Scientist: The site on KefF, an ancillary protein of a glutathione-regulated potassium-efflux system, is mostly loops, with charged side chains set among aromatic rings and glycines. How does a 71-residue minibinder grip such a mixed surface?

The target sequence is MAKIVVLTAHPYPDRSRAHRVLVDAIRDLPDVDVRSLYGRYPDFDIDVAAEQAALESASLVVWLHPIFWYGVPSLLKHWFDQVLTNGWAHGKGGRALAGKDCLWVVTTGGDGESYSEKGRHERPFTDYMPPIEHTARYCGMKWLEPHVLHGAHKVDDGVIADAAARLRAQLAG

The starting binder is GLSDEEAFEKLKSVVRPFLIWYDLKEEIADSSVELVAKNLVKDWGKEELYRIVSNSTPEELFQMLDWIFQQ

Predicted starting complex, target first:
């Protein structure tokens, strides 16, 4: 039976309806373990052994967070640096994540049009994905098609609910 | 201080120029301004948001919106 580990990384989750609705849509699914990084480690002192143990039995790893400055929030970057160790995640004998699926679930403040040549962010959003995708692939994971919710502060509740329903359907299925 | 209605109108008065600037546009619909302002109330909670709005200059609110939209 597959186990899904969802790492959430929002430093201010009470300030984001989009984040809360996405997480709440999947929290009650069987075999889903939701782990809030900022909730567990507000001091950035990550329990590496506990994080690695949580991932051992997983078949799907989900990274769920807002885009901060075209990338991951600082604590998720710290999690990559501390948890993805040589001999565990990569390197000689480092096969703990090999063959697991990786799903990226992100929100952006800017709408989709802002991620274009003439928009505020000047490039398509897909141009910002490769560093995170390659982090997953370097550890031997299979990169799935990401879920991206643009305009998190601009869209109505129905748009967020639809995104959450799609996420739930994928994880439930 | 400001009433809830006054705080909401003050918030909208900053949201409008922010969205025009952020979206690189010359104008923006009243309904878009209203939706963003209502979303902010839902995100932050009325009590905390209106306290911030009441005690902030328009420039400070603009910087807050910029910070929010980076997320």
């Amino acid at each position: 039976m597959a186990k899904i580990v969802v790492l959430t990384a929002h430093p201010y989750p009470d300030r984001s309806r989009a984040h809360r609705v996405l997480v709440d849509a999947i929290r009650d699914l069987p075999d889903v373990d939701v782990r809030s990084l900022y909730g567990r480690y507000p001091d950035f002192d990550i329990d590496v052994a506990a994080e690695q143990a949580a991932l051992e039995s997983a078949s799907l790893v989900v990274w769920l967070h807002p885009i901060f400055w075209y990338g991951v929030p600082s604590l998720l970057k710290h999690w990559f640096d501390q948890v993805l160790t040589n001999g565990w995640a990569h390197g000689k004998g480092g096969r703990a994540l090999a063959g697991k699926d990786c799903l990226w679930v992100v929100t952006t403040g800017g709408d989709g049009e802002s991620y274009s040549e003439k928009g505020r962010h000047e490039r398509p959003f897909t141009d910002y994905m490769p560093p995170i995708e390659h982090t997953a692939r370097y550890c031997g994971m299979k990169w799935l098609e990401p879920h991206v919710l643009h305009g998190a502060h601009k869209v109505d509740d129905g748009v967020i609910a639809d995104a959450a329903a799609r996420l739930r359907a994928q994880l439930a299925g | 201080g400001l009433s809830d209605e006054e705080a909401f109108e003050k918030l909208k008065s900053v949201v409008r120029p922010f969205l025009i600037w952020y979206d690189l546009k010359e104008e923006i619909a009243d309904s878009s301004v209203e939706l963003v302002a209502k979303n902010l109330v839902k995100d932050w909670g009325k009590e905390e948001l209106y306290r911030i709005v009441s005690n902030s200059t328009p420039e400070e609110l603009f910087q807050m919106l910029d910070w929010i939209f980076q997320q």

Colleague: Every structure and outcome here is computed, and none is measured. At the start, binder W21 and Y22 in helix 1 lie against target R120. Binder D23, K42, D43 and E48 form salt bridges with target K154, D157, R17 and R15, respectively, while helix 4 meets target Y12, H153 and K154. Each trial is compared with the parent, the best design so far.

Scientist: The first trial makes L24K and W44F. Is that likely to hurt the interaction?

Colleague: No, it is predicted to help, and both mutations enter the parent. In the loop after helix 1, lysine keeps leucine's contact with target R120 but loses G119. In helix 2, phenylalanine rests on target R15, as tryptophan does. Binder Y22 also trades its hydrogen bond to target H121 for one to the G110 backbone. This trial alone cannot divide the credit.

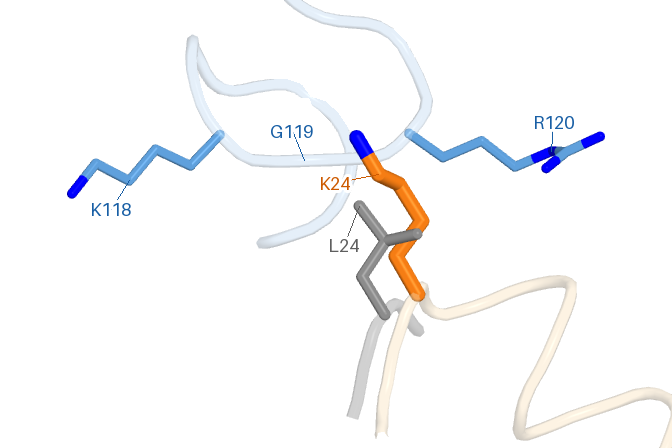
L24K beside target K118, G119 and R120, with the old side chain gray, the new one orange and target residues blue. The close-ups each come from a single predicted structure, whose polar contacts are dashed; a bond that most other predictions lack is treated as absent in the text.

Scientist: Judge S32E: does binding drop?

Colleague: No, predicted binding holds about steady, and the parent stays. Neither serine nor glutamate makes a lasting target contact from this helix 2 position, which probably explains why the added charge matters little.

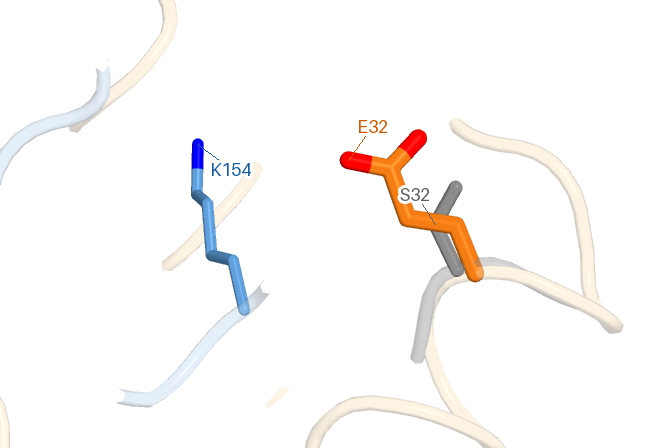
S32E shown with target K154.

Scientist: With Y22Q and D23F, is the binder a weaker or stronger partner?

Colleague: Far weaker, by prediction. The parent's Y22 lies against target G109, G110, R120 and K154, and its D23 pairs with K154, though near the like charge of target D111. The variant cannot be placed reliably, so its contacts are unknown. Removing both the tyrosine ring and the acid plausibly unseats helix 1.

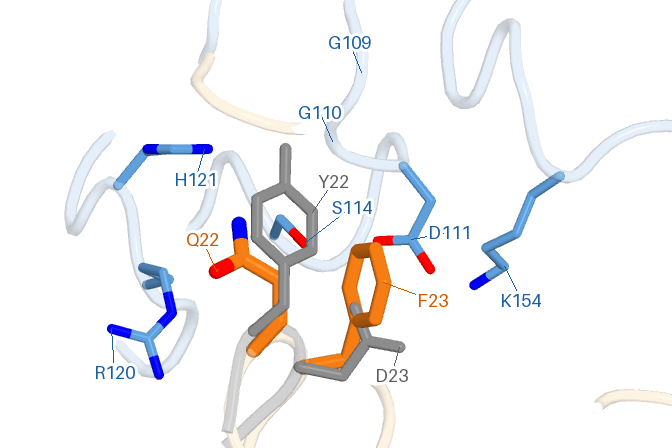
Y22Q and D23F with target G109, G110, D111, R120 and K154.

Scientist: Would Y22F harm the interaction?

Colleague: No, the modelled interaction stays about the same, and the parent keeps tyrosine. Phenylalanine cannot hydrogen-bond to the target G110 backbone, but still sits against G110 and R120. That suggests the ring matters more than its hydroxyl.

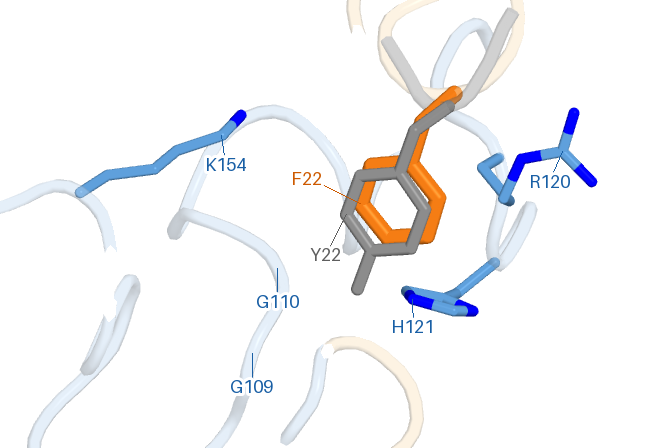
Y22F with target G109, G110, R120, H121 and K154.

Scientist: Does binding fall with L19V, K24I and I52L?

Colleague: Yes, it is predicted to fall sharply, with no dependable pose. Binder K24 rests on target R120 in the parent, whereas L19 and I52 only graze target K154 and R15. Altered branching in helices 1 and 3 might disturb the binder's own packing, but no single mutation can be blamed.

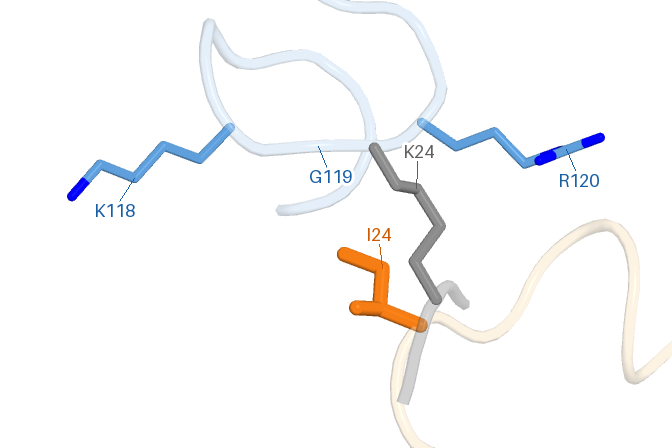
K24I with target K118, G119 and R120.

Scientist: Is the I68L variant weaker or stronger?

Colleague: Stronger, the prediction says, and it becomes the parent. Leucine in helix 4 stays against target H153, although this position's backbone hydrogen bond to it disappears. Binder Y22 shifts its hydrogen bond back to target H121, and binder K24 gains one to the target K118 backbone. Leucine generally suits helices better than isoleucine, which may help, but the contacts offer no clear cause.

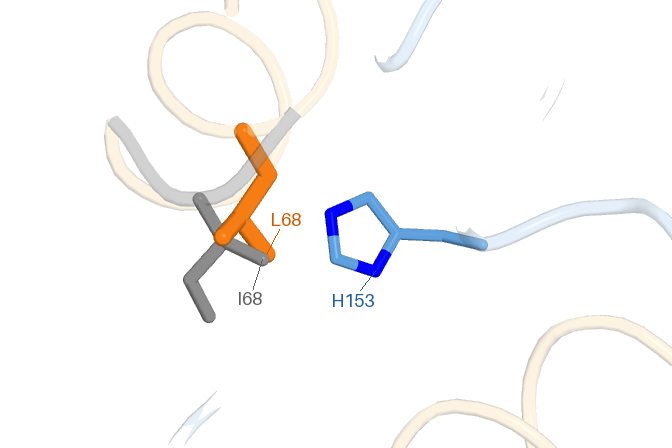
I68L beside target H153.

Scientist: Is L40R likely to hurt?

Colleague: Yes, it is expected to hurt badly. The helix 2 leucine lies against target H153, and arginine keeps that contact while adding hydrogen bonds to the histidine and its backbone. However, binder N39 loses its packing there, and binder K24 its bond to target K118. Perhaps the new bonds cannot repay the cost of taking a charge partly out of water.

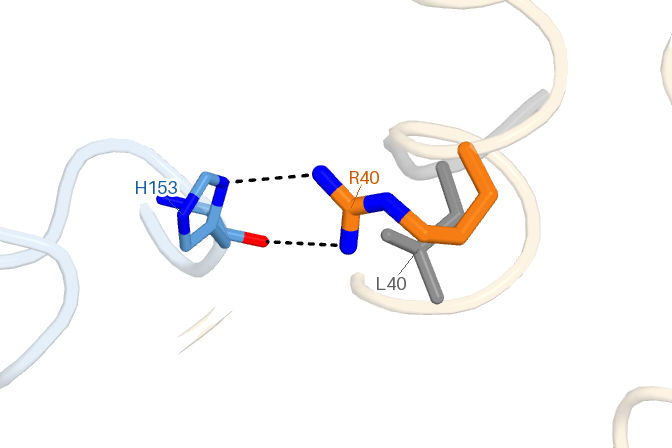
L40R beside target H153.

Scientist: Take D23E, K24L and K42M together. Does binding drop?

Colleague: Yes, computed binding drops. Binder E23 preserves the salt bridge to target K154, but L24 lacks the hydrogen bond to target K118. In helix 2, M42 still touches target R17 but cannot pair with target D157 as lysine does. Either lost polar contact could contribute.

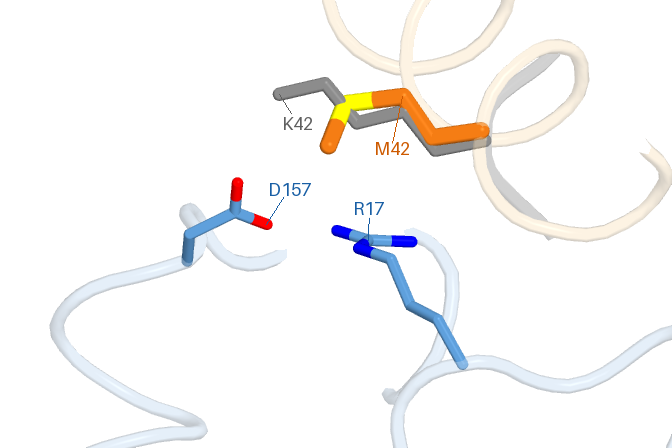
K42M with target R17 and D157.

Scientist: Do Y22E, F69Q and Q70I make a weaker or stronger partner?

Colleague: A much weaker one, as modelled. Binder E22 pairs with target K154, giving up tyrosine's contacts with G110, S114, R120 and H121. In helix 4, Q69 hydrogen-bonds to target G110 but loses phenylalanine's packing against G109, H153 and K154. In the binder's tail, I70 stays on target W69 and bonds to its backbone, but loses the hydrogen bond to target Y70. The new polar contacts seem poor substitutes for aromatic packing.

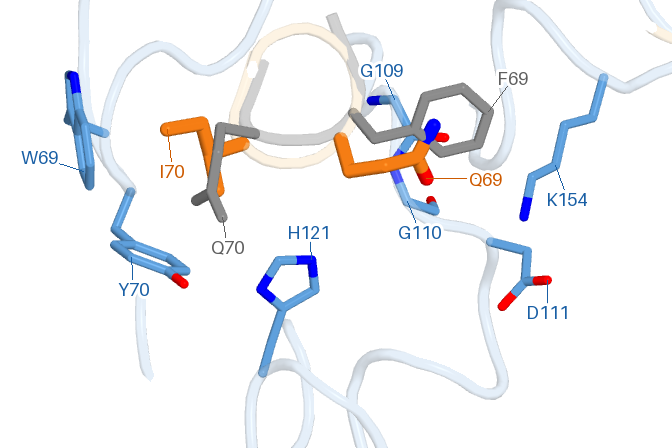
F69Q and Q70I with target W69, Y70, G109, G110 and K154.

Scientist: Would K24G with F44W damage the interaction?

Colleague: Yes, the predicted damage is large. Glycine loses lysine's contacts with target K118 and R120 and may loosen the binder's loop. Tryptophan still lies on target R15, but binder L40 loses touch with target H153, and binder Y22 with target S114 and H121.

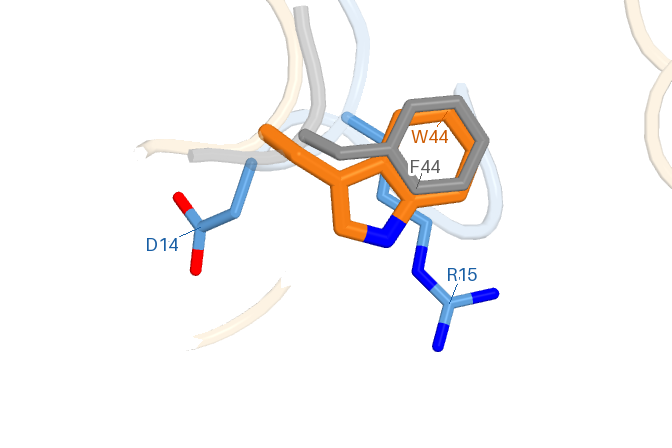
F44W with target D14 and R15.

Scientist: Consider Y22E alone. Does binding drop?

Colleague: Yes, it is predicted to, though less than when F69Q and Q70I accompany it. Glutamate again pairs with target K154 and abandons the ring's contacts around target G110 and R120, while binder K24 also leaves R120. The binder's tail gains hydrogen bonds, but its L40 leaves target H153 and its F69 leaves target G109. Since phenylalanine is tolerated at 22, the ring appears to be worth more than this salt bridge.

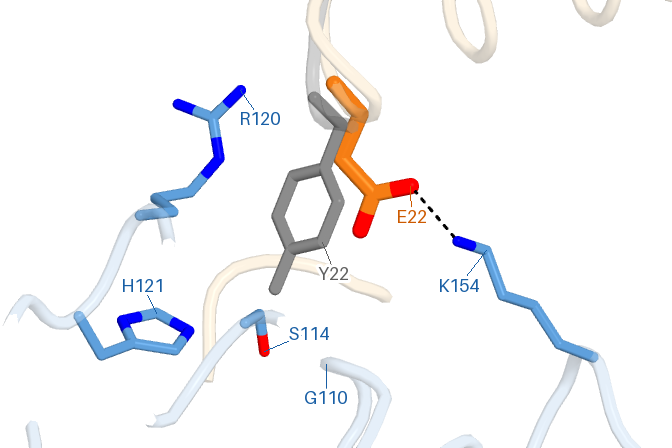
Y22E with target G110, S114, R120, H121 and K154.

Scientist: Is F44W by itself weaker or stronger?

Colleague: Weaker, according to the prediction. Both rings rest on target R15, but with tryptophan, binder L40 again loses target H153, so the larger ring may disturb nearby packing. This supports a contribution from W44F in the first trial. The loss is milder than with K24G included, suggesting that glycine carries its own cost.

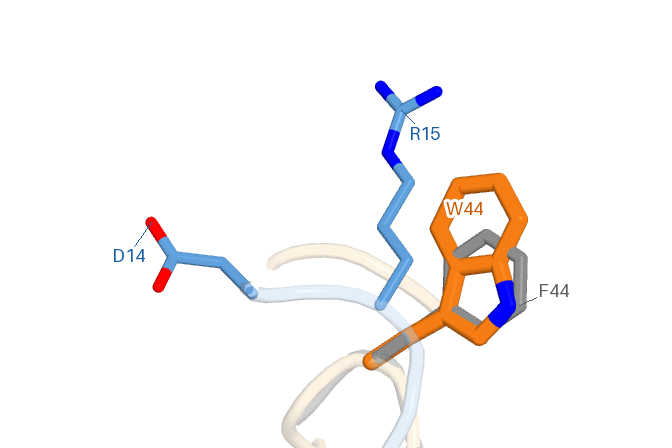
F44W with target D14 and R15.

Scientist: Are Y22W, L40Q and F69L likely to hurt?

Colleague: Yes, severely by prediction, and no trustworthy pose emerges. In the parent, Y22 covers target G110 and R120, while L40 and F69 both meet target H153. Changing size or polarity at all three positions may spoil the fit, but their effects cannot be separated.

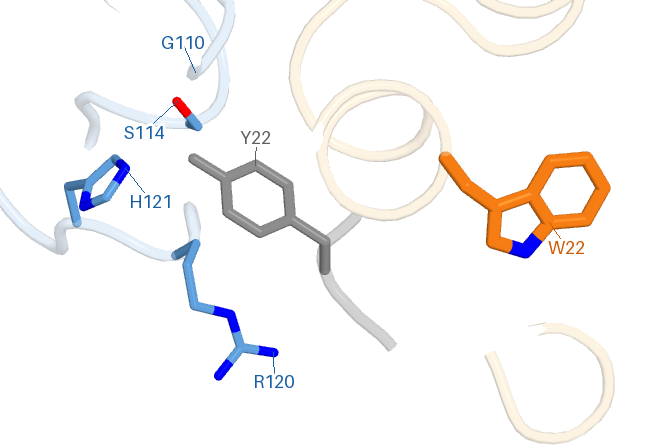
Y22W laid onto the parent's pose, with target G110, S114, R120 and H121.

Scientist: Judge V36Q, F44Q and Q71V: does binding decline?

Colleague: Yes, the computed decline is large, and the variant's placement is uncertain. The parent's V36 and F44 lean on target K154 and R15, and its terminal Q71 touches target F68 and bonds to the G109 backbone. Lysine and arginine offer carbon-rich stems for packing, which glutamine may cover less well, though the tail mutation could also matter.

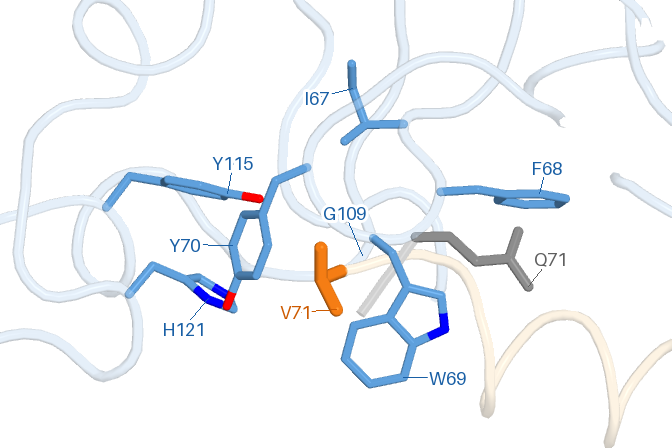
Q71V with target F68, W69, Y70, G109, Y115 and H121.

Scientist: Weaker or stronger with L19Q and F69S?

Colleague: Far weaker in the prediction, again without a reliable pose. Binder L19 only brushes target K154, but binder F69 spans target G109, H153 and K154. Serine is probably too small to replace that ring, and glutamine might also unsettle the packing of helix 1.

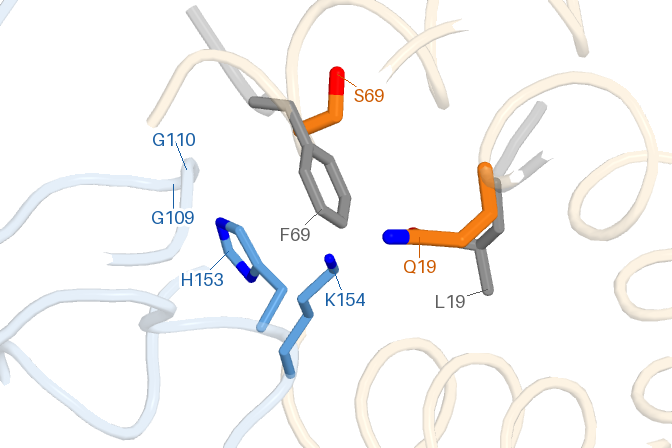
F69S and L19Q laid onto the parent's pose, with target G109, G110, H153 and K154.

Scientist: Would G1M, A7L and W67F hurt the interaction?

Colleague: No, they are expected to help, and all three are carried forward. Binder positions 1, at the terminus, and 7, in helix 1, have no persistent target contact before or after. In helix 4, F67 keeps tryptophan's contact with target Y12 but loses target F68. Binder L68 gains target R15, and binder Y22 again bonds to the target G110 backbone instead of H121. These shifts don't reveal which mutation is responsible.

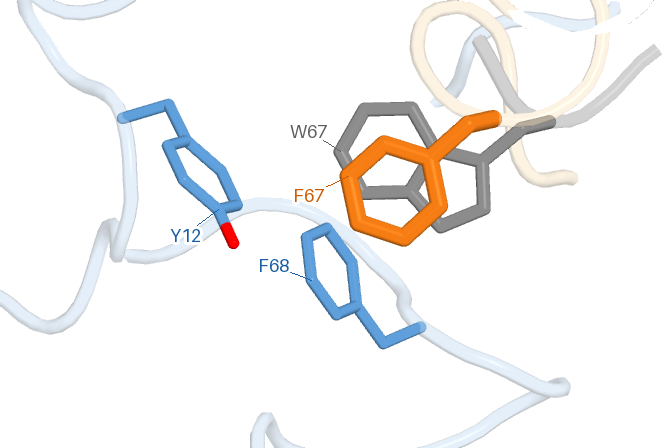
W67F with target Y12 and F68.

Scientist: Which design comes out best overall?

Colleague: The one carrying G1M, A7L, L24K, W44F, W67F and I68L, which is predicted to be far better than the start.

Its sequence is MLSDEELFEKLKSVVRPFLIWYDKKEEIADSSVELVAKNLVKDFGKEELYRIVSNSTPEELFQMLDFLFQQ

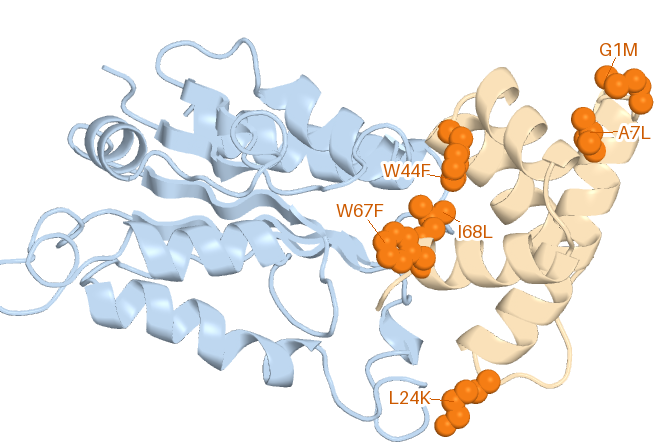
The whole final complex, with the target pale blue, the binder pale orange and side chains that differ from the start as orange spheres.

Scientist: So what does this target want from a binder?

Colleague: The predictions favor tyrosine or phenylalanine at binder position 22, against target G110 and R120. They favor leucines at 40 and 68 against target H153, and phenylalanine over tryptophan at 44 against target R15. Keeping binder K24, V36, K42, F67 and F69 also looks favorable, though that evidence comes from combined mutations.

Around this packing, binder D23, K42, D43 and E48 retain their salt bridges, N39 hydrogen-bonds to the target backbone from H153 to V155, and Q71 nestles among target W69, Y70 and H121. The predictions disfavor trading the ring at 22 for an acid, putting arginine at 40, and combinations that put glycine at 24 or remove the ring at 69, even where a replacement brings a new hydrogen bond or salt bridge.